Reading a nanobody interface, substitution by substitution

Our target is an mRNA interferase from Bdellovibrionota, or possibly one domain of it: MLRGEVWSVALNPTKGSEQEGLRPAVIVSPDSMNKALDTKVVVPLTSKIKKWPSRVNTDFKNSKGQAMCEQIRTVSSKRLVKNLGILSDGEVVEVLSVLHALYGQP

Our starting binder is a 118-residue nanobody: QVQLVESGGGLVQAGGSLRLSCVVSGSISRIDRMGWYRQAPGKQRELVAAITSRGRTYYVDSVKGRFTISKDNAKKTVYLQMNSLKPEDTADYFCNLYSFSPEALVVWGQGTQVTVSS

Structure prediction before any mutation:
């Protein structure tokens, strides 16, 4: 489980009668943390496009979408179900730069 | 209204240098991030470099060591110094800015063409 990998992730357990859908998410935590801890930090991917500065456009396996930096969260590695591939270097760099702009001192 | 104007593109021989400028005009209270992107014909627009309000820089691997992003806050300008240019760097180059406050804003420039001949 390395930074830049996209996994199928169980982000929010469904309550009631509906089965939770899995969502693709990119690992953004550093690899030293990924190797040492069970916890990963992920940014979910979506096909629902919005023109927000927290959104990074992606083209993952020829499917256009966005990384939702505003929905960054931690998950246990047990929630990482299947490795779907890896984002390009440019997409990973863009996600990281946007995360810093969101949380960095102005 | 906020506008971005790129300049500095042109035709250059492989191994040469160009400096792109992107000037922010209009009223904006806060710039949280500026970036340079490029788009070759038939390809997706991709990030090249970014700089945050506090000056932290990011580069894609294909340009590390050759390109430098910088800014001049007084002139509301971001630069991309491009050295050791390769034919693969041929693209339309766009700047953008992100502002998260007071309202979320993303602004793009119209682009400047860079052509690197072999």
């Amino acid at each position: 489980m390395l930074r830049g990998e996209v996994w199928s992730v169980a982000l929010n357990p469904t309550k009631g009668s509906e089965q939770e859908g899995l969502r693709p998410a990119v690992i953004v935590s550093p690899d030293s943390m990924n190797k040492a801890l069970d916890t990963k930090v992920v940014v979910p991917l979506t096909s629902k496009i919005k023109k927000w500065p927290s959104r990074v456009n992606t083209d993952f396996k020829n499917s256009k979408g966005q990384a939702m930096c505003e929905q960054i969260r931690t998950v246990s590695s047990k929630r990482l179900v299947k490795n779907l591939g890896i984002l390009s270097d440019g997409e990973v760099v863009e996600v990281l730069s946007v995360l810093h702009a969101l949380y960095g001192q102005p | 209204q906020v506008q971005l104007v790129e300049s500095g593109g042109g035709l250059v021989q492989a191994g040469g240098s160009l400096r792109l400028s992107c000037v922010v005009s209009g009223s904006i209270s806060r710039i949280d991030r500026m970036g340079w992107y490029r788009q070759a014909p038939g390809k997706q627009r991709e990030l090249v470099a970014a700089i945050t309000s506090r000056g932290r820089t990011y580069y894609v691997d294909s340009v590390k060591g050759r390109f430098t992003i910088s800014k001049d806050n007084a002139k509301k300008t971001v630069y991309l110094q491009m050295n050791s240019l390769k034919p693969e760097d041929t693209a339309d180059y766009f700047c953008n800015l992100y502002s998260f406050s007071p309202e979320a804003l993303v602004v793009w420039g119209q682009g400047t063409q860079v052509t690197v001949s072999s």

Numbering runs sequentially along each chain, not by an antibody scheme. Every structure and outcome here comes from computation, not experiment.

The site centres on a helical stretch of the target from D89 to L102, with loops at P53 and Q105 to P106. The nanobody meets it with framework residues and all three binding loops, CDR1 to CDR3. Each round modifies the best design so far, called the reference. Below, residues are the binder's unless assigned to the target.

Y58, in CDR2, lies against target S97 and H100 and hydrogen-bonds to the histidine. Does Y58E cost us any binding?

Result: Yes, predicted binding falls. No reliable placement emerges for this variant, but a flexible, charged glutamate is probably a poor substitute for a broad ring against the helix.

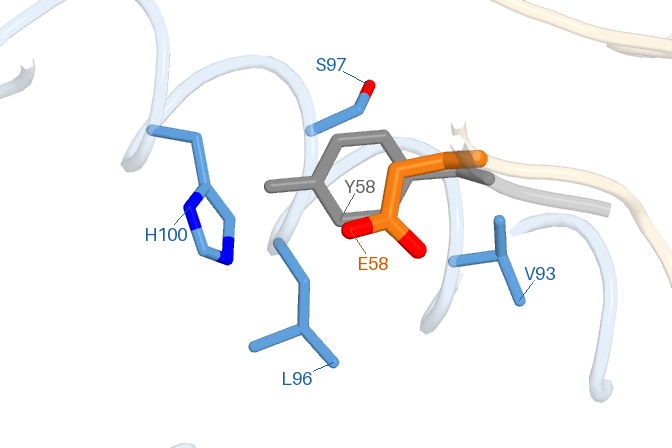
Y58E beside target V93, L96, S97 and H100, with the old side chain gray, the new one orange and target residues blue. In every panel, a dashed line is a polar contact in that particular model; the discussion ignores those that don't recur across predictions.

Would Y58T, facing the same two target residues, bind better or worse than the reference?

Result: Worse, by prediction, and its position on the target is uncertain. Threonine is neutral, so charge alone seems unlikely to explain both losses.

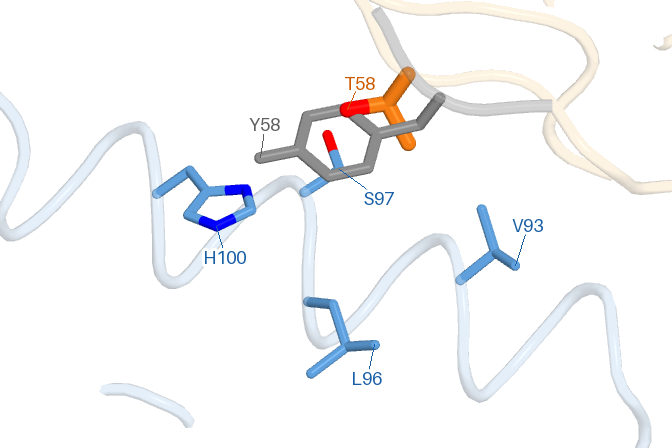
Y58T beside target V93, L96, S97 and H100.

R56, also in CDR2, rests against target H100. How would you characterise the effect of R56K?

Result: Neutral; modelled binding is about the same. Lysine keeps the contact, suggesting that either long, positive side chain can serve. We keep R56.

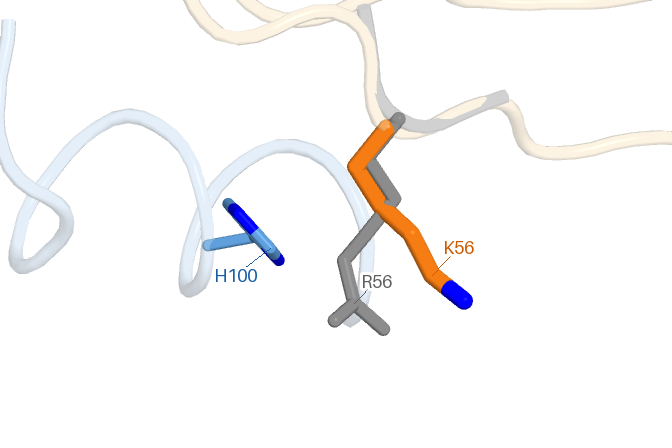
R56K beside target H100.

In CDR3, S99 grazes target P53, while A104 sits against it. Does S99D+A104R cost us anything?

Result: Yes, computed binding drops, with no dependable structure to inspect. New charges near a nonpolar proline may be unwelcome, but we cannot separate the substitutions.

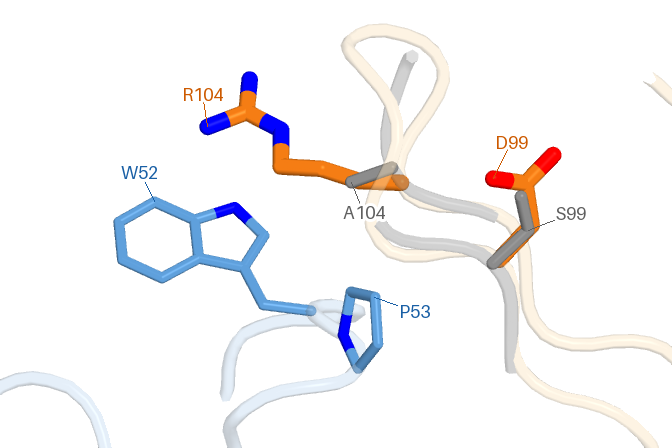
S99D+A104R near target W52 and P53.

R33, in CDR1, hydrogen-bonds to target S97 and contacts target V98 and A101. S53, in CDR2, brushes target Q105 and P106. Would R33A+S53T bind better or worse?

Result: Worse than the reference in the prediction, and the new contacts are unresolved. Alanine lacks arginine's reach and hydrogen-bonding group, a plausible cause, though S53T may contribute.

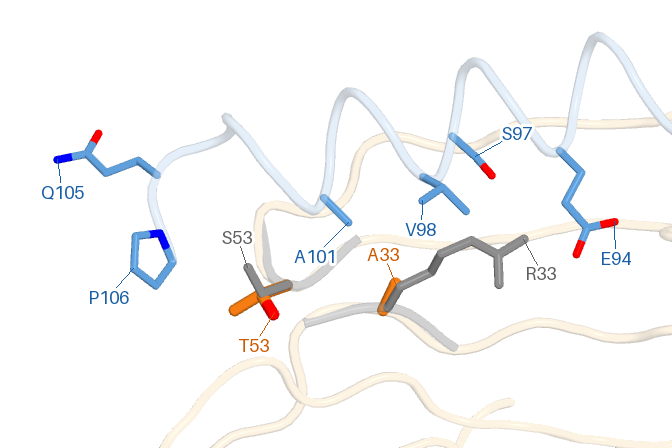
R33A+S53T overlaid on the reference pose, with target E94, S97, V98, A101, Q105 and P106.

R54, in CDR2, lies along target Q105 and P106, hydrogen-bonding to the latter's backbone, and S99 skims target P53. What is the effect of R54K+S99I?

Result: Unfavourable; predicted binding suffers. The shorter lysine might miss its partners, or isoleucine might crowd CDR3, but without a trustworthy pose these are guesses.

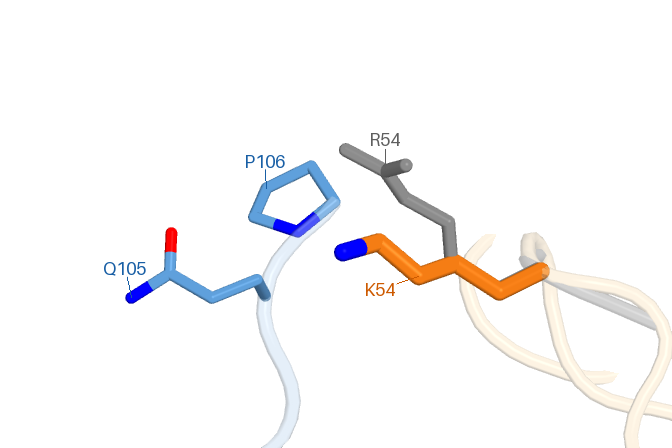
R54K beside target Q105 and P106.

F100, in CDR3, nestles against target P53, A101 and L102, while S53 only just reaches the target's tail. Is there a cost to S53L+F100Y?

Result: Yes, binding is expected to weaken, and the arrangement is unclear. A hydroxyl may not suit that nonpolar patch, or leucine may be too bulky at binder position 53.

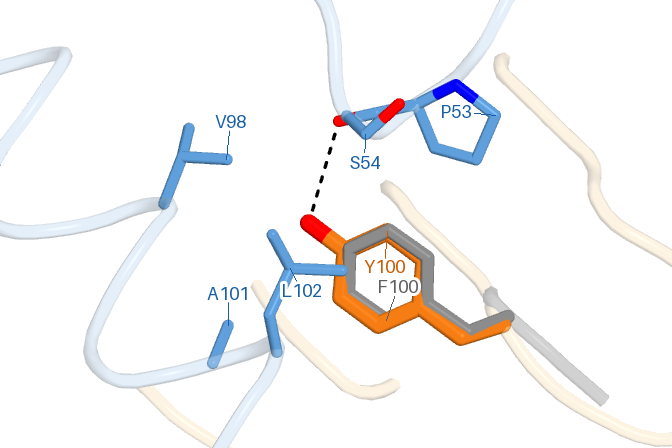
F100Y among target P53, S54, V98, A101 and L102.

Return to Y58, still lying on target S97 and H100. Would Y58S bind better or worse?

Result: Worse, as computed, with no settled placement. Serine, like threonine, offers a hydroxyl without a ring, and that appears insufficient.

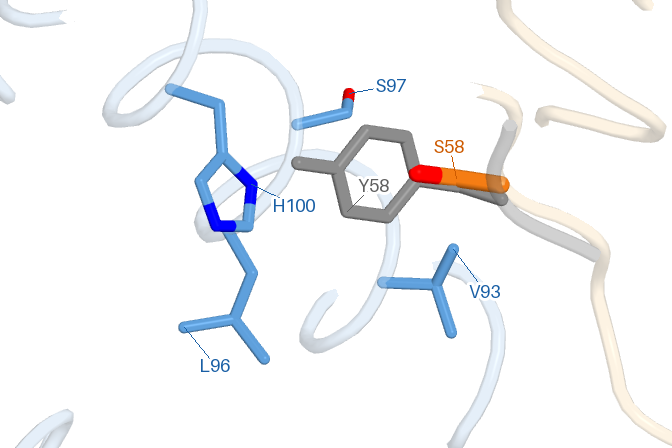
Y58S beside target V93, L96, S97 and H100.

Y58F keeps the ring but gives up the hydroxyl available to target H100. How would you characterise its effect?

Result: Favourable; predicted binding improves, and this becomes the reference. The hydrogen bond is gone, but F58 touches target L96 as well as S97 and H100. Together, the variants here suggest that aromatic packing matters more than that bond.

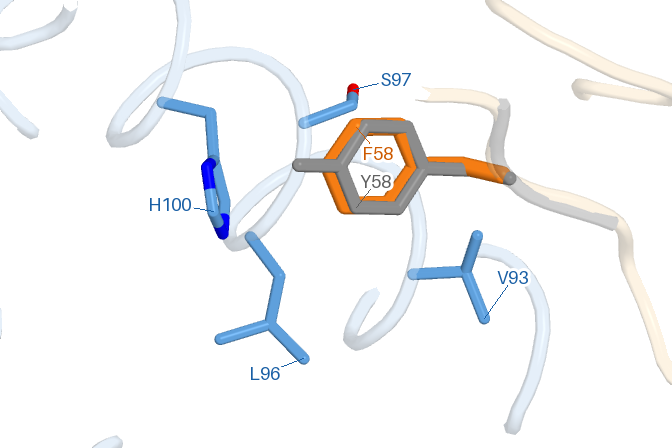
Y58F beside target V93, L96, S97 and H100.

In CDR3, Y98 leans on target P53 and V98, and A104 on that same proline. Does Y98A+A104G cost us any binding?

Result: No, it gains greatly in predicted binding, and both substitutions join F58 in the reference. A98 and G104 scarcely reach target P53, while F100 adds a contact with target S54. Removing bulk may let the loop settle more comfortably, although neither substitution can be credited alone.

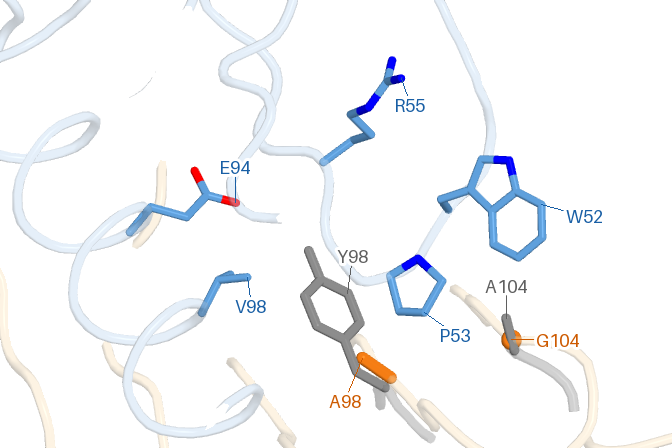
Y98A+A104G near target W52, P53, R55, E94 and V98.

D32, in CDR1, grazes target A101, and F100 now contacts target P53, S54, A101 and L102. Would D32P+F100R bind better or worse?

Result: Far worse than the reference, by prediction, with no credible pose. Proline could distort CDR1, and arginine brings charge to a largely nonpolar patch.

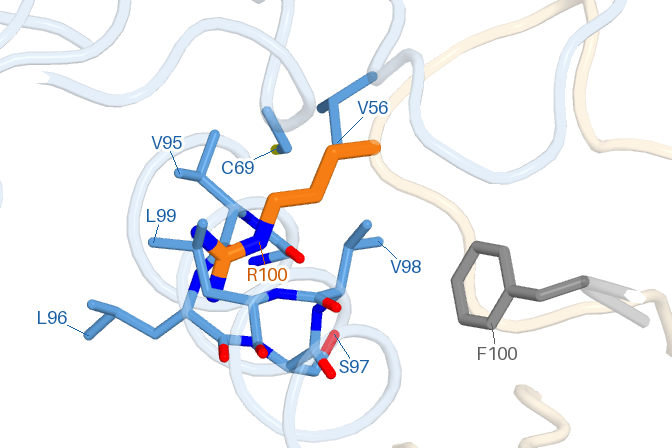
F100R overlaid on the reference pose, with target V56, C69 and E94 through L99.

V106, in CDR3, touches target P53. What effect does V106I have?

Result: Neutral; computed binding hardly moves, so V106 stays. The larger isoleucine also reaches target K51 and W52, a reminder that extra contacts need not bring a gain.

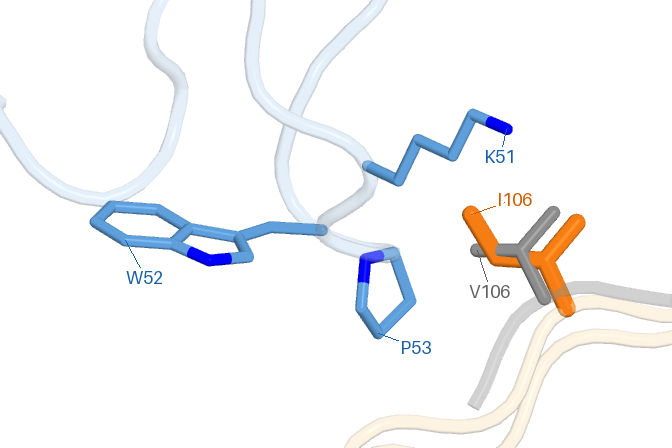
V106I beside target K51, W52 and P53.

G104 makes only glancing contact with target P53. Does G104S cost us anything?

Result: No cost; modelled binding holds, and we keep G104. Serine settles against the proline, and R33 adds packing against target S97. Glycine therefore seems not to be essential here.

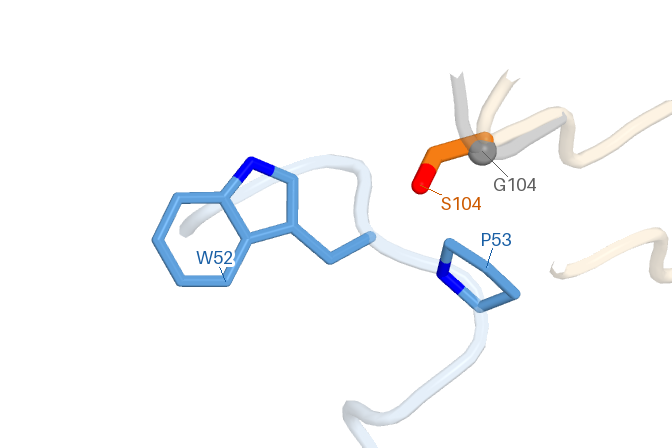
G104S near target W52 and P53.

Y59, in CDR2, is just within reach of target V93. Would Y59F bind better or worse?

Result: Neither; the prediction is about the same, and Y59 stays. F59 is equally peripheral, so the hydroxyl probably does little at the interface.

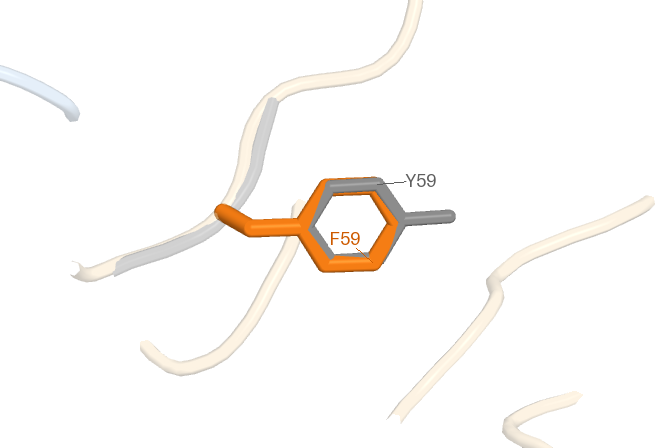
Y59F, with no target residue near enough to draw.

R33 hydrogen-bonds to target S97 and lies on target V98 and A101, while F100 spans the target's P53 loop and helix. How would you characterise R33F+F100L?

Result: Strongly unfavourable; predicted binding falls sharply, and the new contacts cannot be trusted. Losing arginine's hydrogen bond, the ring at binder position 100, or both could be responsible.

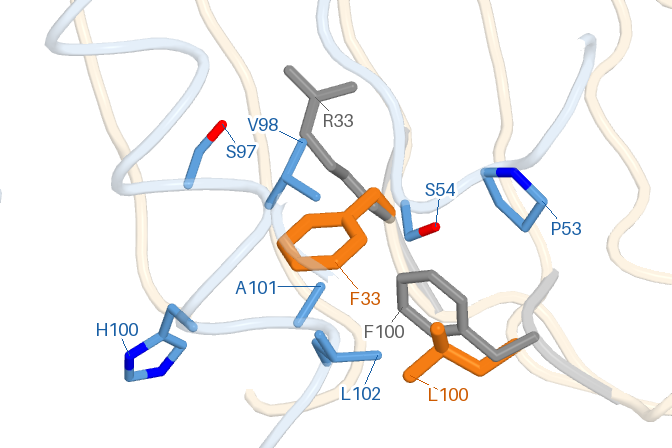
R33F+F100L overlaid on the reference pose, with target P53, S54, S97, V98 and H100 through L102.

In CDR2, A50 brushes target S97 and R56 rests on target H100. Does A50T+R56T carry a cost?

Result: Yes, computed binding declines. Both threonines keep those contacts, but F100 loses target S54, while R33 gains a salt bridge to target E94. The binder may shift a little, though the contacts do not clearly explain the decline.

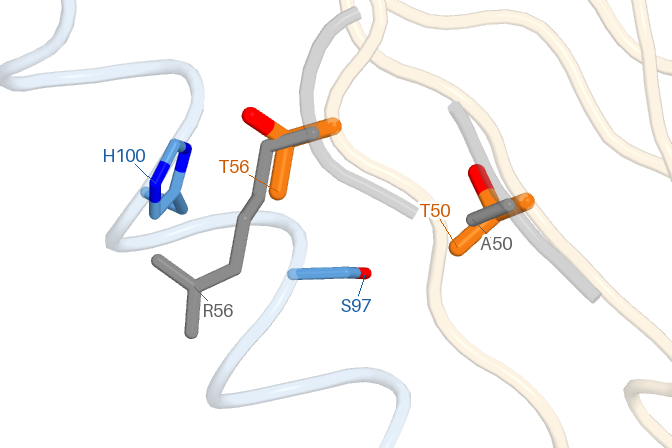
A50T+R56T beside target S97 and H100.

Consider F100 again, against target P53, S54, A101 and L102. Would F100R alone bind better or worse?

Result: Far worse than the reference, as modelled. Of those partners, arginine keeps only target L102, touching it and hydrogen-bonding to its backbone. That bond apparently cannot repay the loss of a ring spanning loop and helix.

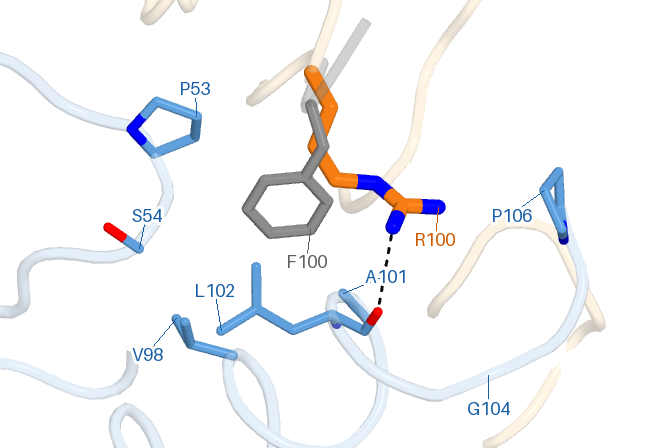
F100R among target P53, S54, V98, A101, L102, G104 and P106.

The best design overall is Y58F+Y98A+A104G, with a confidently modelled interface and far better predicted binding than the start: QVQLVESGGGLVQAGGSLRLSCVVSGSISRIDRMGWYRQAPGKQRELVAAITSRGRTFYVDSVKGRFTISKDNAKKTVYLQMNSLKPEDTADYFCNLASFSPEGLVVWGQGTQVTVSS

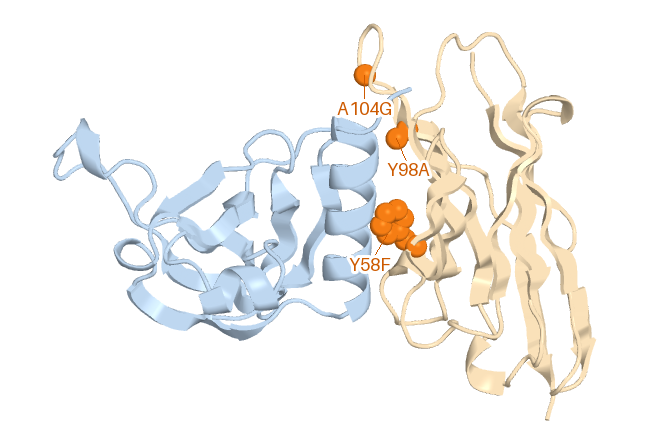
The final complex, target pale blue and binder pale orange, with side chains changed by Y58F+Y98A+A104G as orange spheres.

What, then, does this target want? The predictions favour two nonpolar aromatic rings: F58 against target S97 and H100, and F100 across target P53, S54, A101 and L102. They also favour small residues at binder positions 98 and 104, taken together, with glycine or serine serving at 104.

Around these, the best model has R33 hydrogen-bonding to target S97, Y37 to target E94, and S53 to the backbone of target Q105, with L47 against target V93 and E94. None of these is tested alone. There is latitude for arginine or lysine at binder position 56, tyrosine or phenylalanine at 59, and valine or isoleucine at 106.

The predictions argue most clearly against small polar or acidic residues at binder position 58 and arginine at 100. Replacing R33, S53, R54 or S99, or putting threonines at both 50 and 56, also warrants caution, though that evidence comes only from paired substitutions.